Interviewer: What is the target?

Designer: It is the CARD domain of zebrafish NACHT, LRR and PYD domains-containing protein 1 homolog. The site spans helices and an adjoining loop, mixing hydrophobic and charged side chains.

Interviewer: The target sequence is: LIKSVENVDTVADKLLQKQIIHEQFYSEIIHHKSTSEESMRKICVIVRKGSAAVKEIFISILLQENPNLLNHLPSSD

The starting minibinder, 84 residues long, is: SNEAVYLEFIRELKIAARRDPRYRSIFERAVRFLERKLKKEPEMSGSEVLDALFNEIADGSPDAIVVFANAWVLMKKLEREAAQ

How are its variants compared?

Designer: Both the structures and the effects on binding are computed rather than measured. Each variant is compared with its parent, the best design so far.

Interviewer: What does I65F do, in binder helix 4?

Designer: I65 only grazes target M40, C44, F58 and L62. With phenylalanine, predicted binding is weaker, so isoleucine stays. The ring packs against all four residues, and the contacts don't explain the decline.

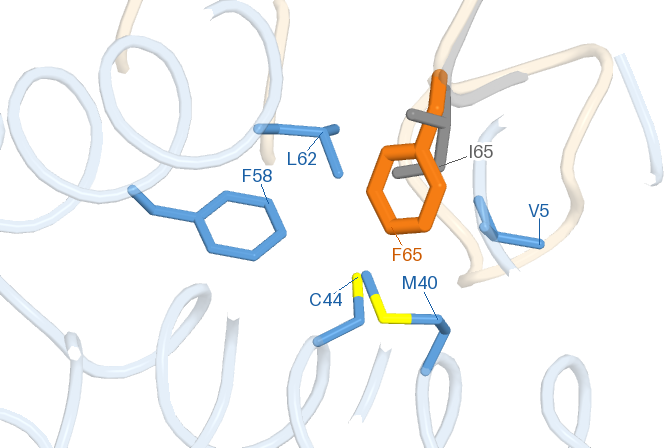
Binder I65F is shown by target M40, C44, F58 and L62, with the old side chain gray, the new one orange and target residues blue. Throughout, dashed lines are the polar contacts of just the one model drawn; the description keeps to bonds found in a majority of the models.

Interviewer: And D51S, in helix 3?

Designer: D51 rests against target A52 and forms a salt bridge with target K55. Serine gives stronger predicted binding, and this variant becomes the parent. It keeps both neighbors and hydrogen-bonds to K55, while binder F54 gains contact with target C44. A small, neutral side chain may cost less to strip of water here than a carboxylate.

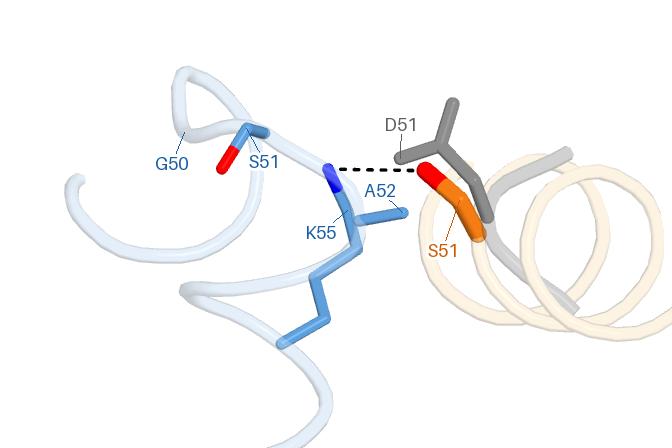
Binder D51S is shown beside target A52 and K55.

Interviewer: What about A58Y with A69M?

Designer: Loop residue A58 makes a backbone hydrogen bond to target R48, and A69, in helix 4, touches target I59 and L69. Predicted binding weakens, and neither is kept. Y58 meets target C44 and M69 meets target L62, L63 and L69, but binder S47, F54 and P62 lose contacts. The added bulk may shift the binder, though neither substitution can be blamed alone.

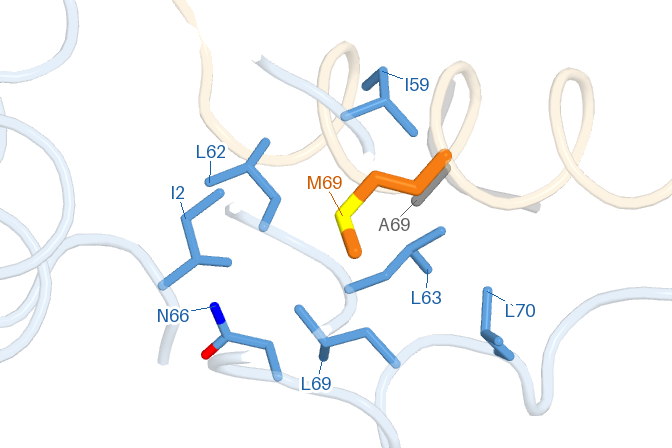
Binder A69M is shown among target I59, L62, L63 and L69.

Interviewer: How does N70Y fare, in helix 4?

Designer: N70 hydrogen-bonds to the backbone of target L69 and H72 and touches target L70 and L73. Predicted binding is slightly stronger, so tyrosine carries forward. It lies against L73 without those hydrogen bonds, and binder K77 gains a salt bridge to target D77. A ring against leucine may just outweigh the lost polar contacts.

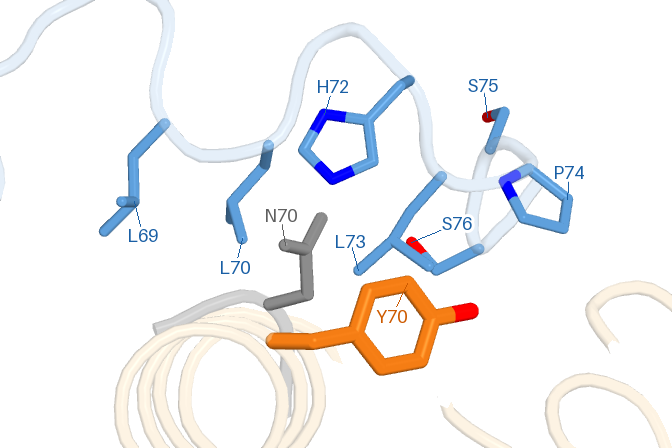
Binder N70Y is shown near target L69, L70, H72 and L73.

Interviewer: What happens with Y70F?

Designer: The parent's tyrosine leans on target L73. Removing its hydroxyl leaves predicted binding slightly weaker, so Y70 remains. Phenylalanine touches the same leucine, while binder P62 trades target E37 for I2. The hydroxyl has no evident partner in the parent, leaving this small difference unexplained.

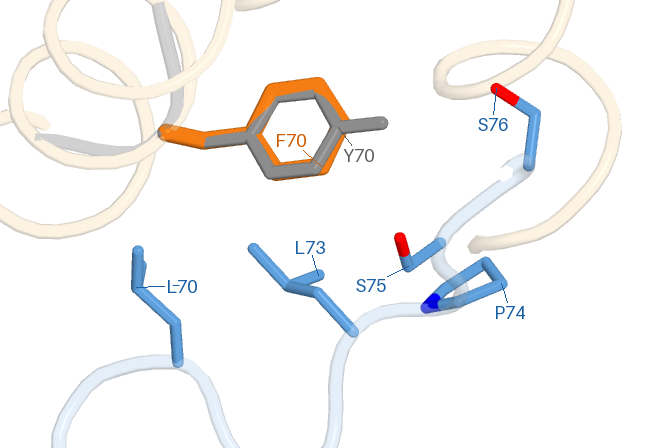
Binder Y70F is shown near target L70, L73 and P74.

Interviewer: And K76H, farther along that helix?

Designer: K76 forms a salt bridge with target E56. Predicted binding is essentially unchanged, and the parent keeps lysine. Histidine hydrogen-bonds to the same glutamate, suggesting that either polar partner can serve.

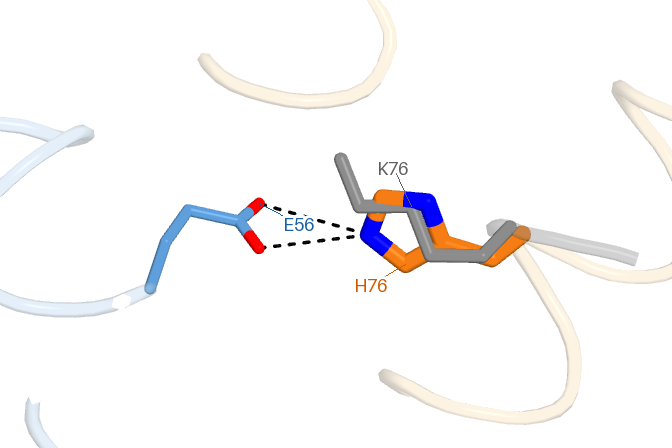
Binder K76H is shown with target E56.

Interviewer: What comes of F54E with W72H?

Designer: F54, in helix 3, sits among target C44, V47, R48, K55 and F58. W72, in helix 4, covers target I59 and L63. Predicted binding is far weaker, and the pair is dropped. The complex cannot be modelled reliably, so the new contacts are unknown. Making two hydrophobic contacts more polar probably undermines the interface, but their separate effects are unresolved.

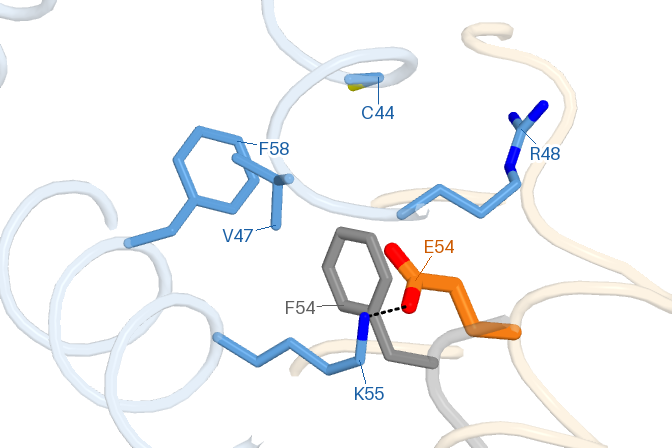
Binder F54E is shown with target C44, V47, R48, K55 and F58.

Interviewer: What about D20N, in the loop before helix 2?

Designer: D20 touches target L73. The substitution strengthens predicted binding and joins the parent. Asparagine keeps that contact, and binder A69 picks up target L70. A neutral amide plausibly sits more comfortably against leucine than a charge does.

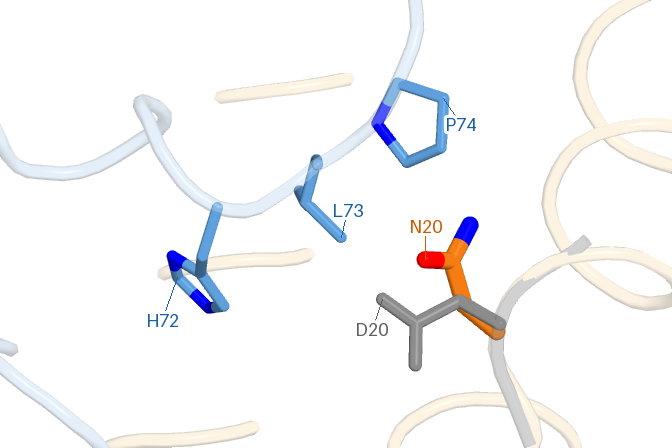
Binder D20N is shown beside target H72, L73 and P74.

Interviewer: And Y23V together with G60Y?

Designer: Y23, in helix 2, touches target H72 and L73 and hydrogen-bonds to the histidine. Loop residue G60 only skims target E37, M40, R41 and C44. Predicted binding comes out weaker, so the parent stands. Y60 packs against those residues and hydrogen-bonds to the nearby target backbone, whereas V23 loses H72 and scarcely reaches L73. That loss may outweigh the gains, although neither change is isolated.

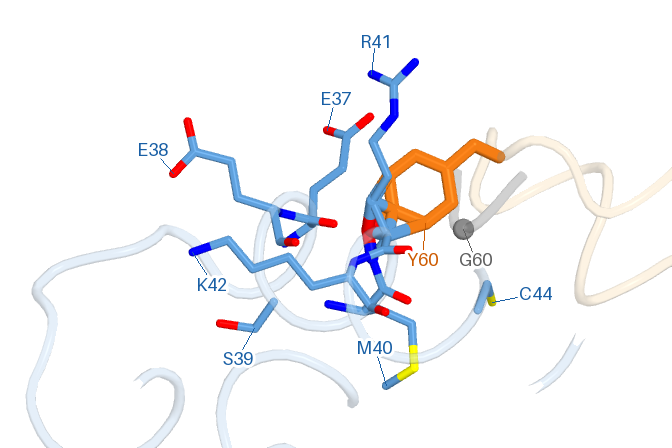
Binder G60Y is shown near target E37, M40, R41 and C44.

Interviewer: How about R22F with Y70S?

Designer: R22, in helix 2, contacts target I2, and Y70 contacts target L73. This variant has weaker predicted binding and is set aside. F22 finds no consistent partner, S70 only brushes target L70 and L73, and binder Y23 loses target H72. Thinner packing along the target loop is a possible cause, but R22F could contribute too.

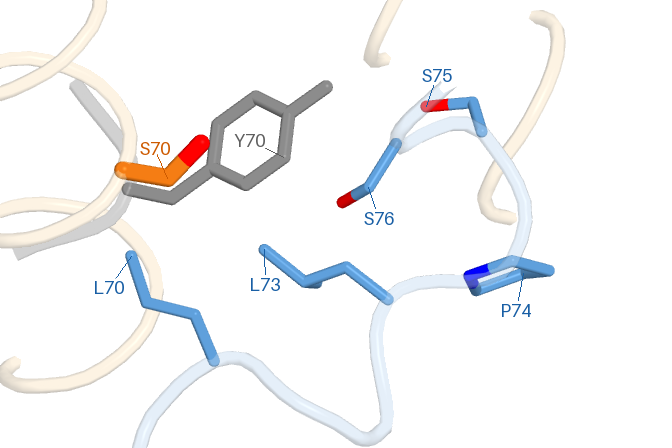
Binder Y70S is shown near target L70, L73 and P74.

Interviewer: What does R22Y do alone?

Designer: Again, the arginine touches target I2. Predicted binding stays about level, so R22 is retained. Tyrosine contacts target K3 instead, which suggests that the particular contact with I2 matters little.

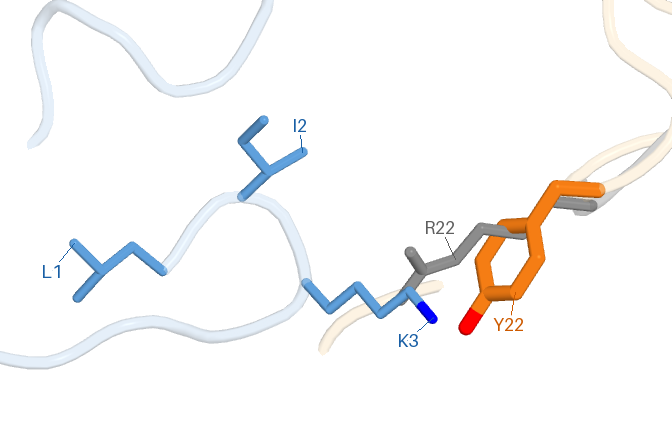
Binder R22Y is shown beside target L1, I2 and K3.

Interviewer: And R22F paired with S51E?

Designer: R22 lies against target I2, while S51 touches target A52 and hydrogen-bonds to target K55. Together they weaken predicted binding, and neither carries forward. F22 again lacks a steady contact. E51 keeps its neighbors but forms neither a hydrogen bond nor a salt bridge with K55. This fits the idea that a carboxylate is costly here, though the effect cannot be separated from R22F.

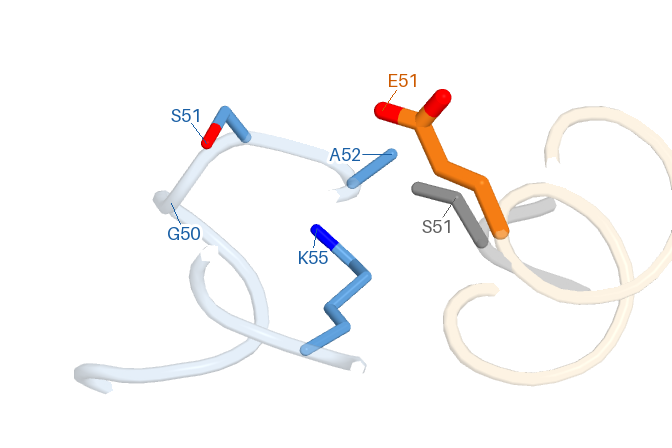
Binder S51E is shown beside target A52 and K55.

Interviewer: What happens with A58M and W72F?

Designer: A58 offers its backbone hydrogen bond to target R48, and W72 rests on target I59 and L63. Predicted binding is stronger, and both enter the parent. M58 preserves the hydrogen bond and reaches target C44. F72 keeps both hydrophobic partners and adds target E56, while binder I65 and V73 gain target L69 and L63, respectively. A flexible methionine and a smaller ring may let the surfaces settle together, but the credit belongs to the pair.

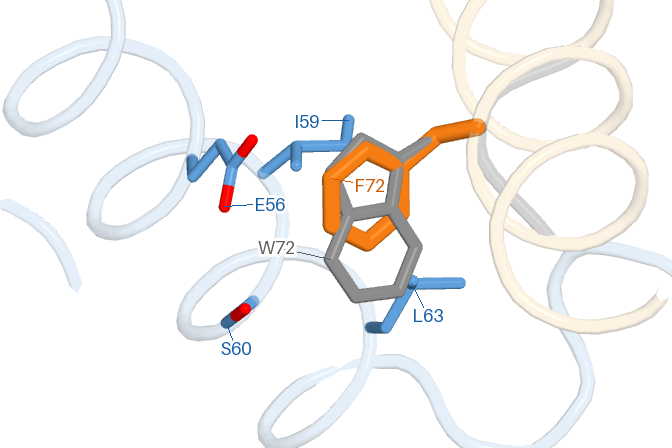
Binder W72F is shown near target E56, I59 and L63.

Interviewer: What about K77R, in helix 4?

Designer: In this parent, K77 makes only glancing contact with target D77. Predicted binding hardly moves, so lysine stays. Arginine just brushes target S76, and probably neither side chain is engaged enough to matter.

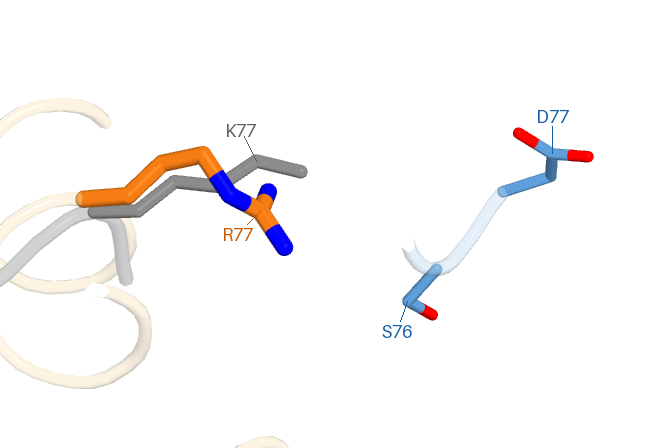
Binder K77R is shown with target S76 and D77.

Interviewer: Which design is best overall?

Designer: The one carrying D20N, D51S, A58M, N70Y and W72F. Its predicted binding is far stronger than the starting design's, and its interface is modelled with confidence.

Its sequence is: SNEAVYLEFIRELKIAARRNPRYRSIFERAVRFLERKLKKEPEMSGSEVLSALFNEIMDGSPDAIVVFAYAFVLMKKLEREAAQ

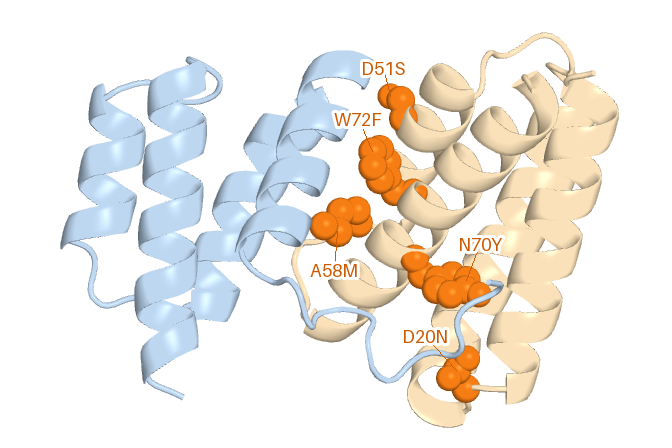
The final complex is shown with the target pale blue, the binder pale orange and side chains that differ from the start as orange spheres.

Interviewer: What does this target want from a binder?

Designer: The predictions favor a hydrophobic center: binder F54 against target V47 and F58, binder M58 against target C44, and binder F68 and F72 over target I59. Along the target loop at H72 and L73, they favor tyrosines at binder positions 23 and 70 and a neutral amide at 20. Target K55 is best matched by a small, neutral hydrogen-bonding residue at binder 51, while target E56 accepts lysine or histidine at binder 76.

They disfavor acids at binder 20 and 51 and phenylalanine at 65. On evidence from pairs only, they also disfavor polar replacements at 54 and 72, small residues at 23 or 70, and tyrosine at 58 combined with methionine at 69. Extra contacts alone do not ensure stronger predicted binding.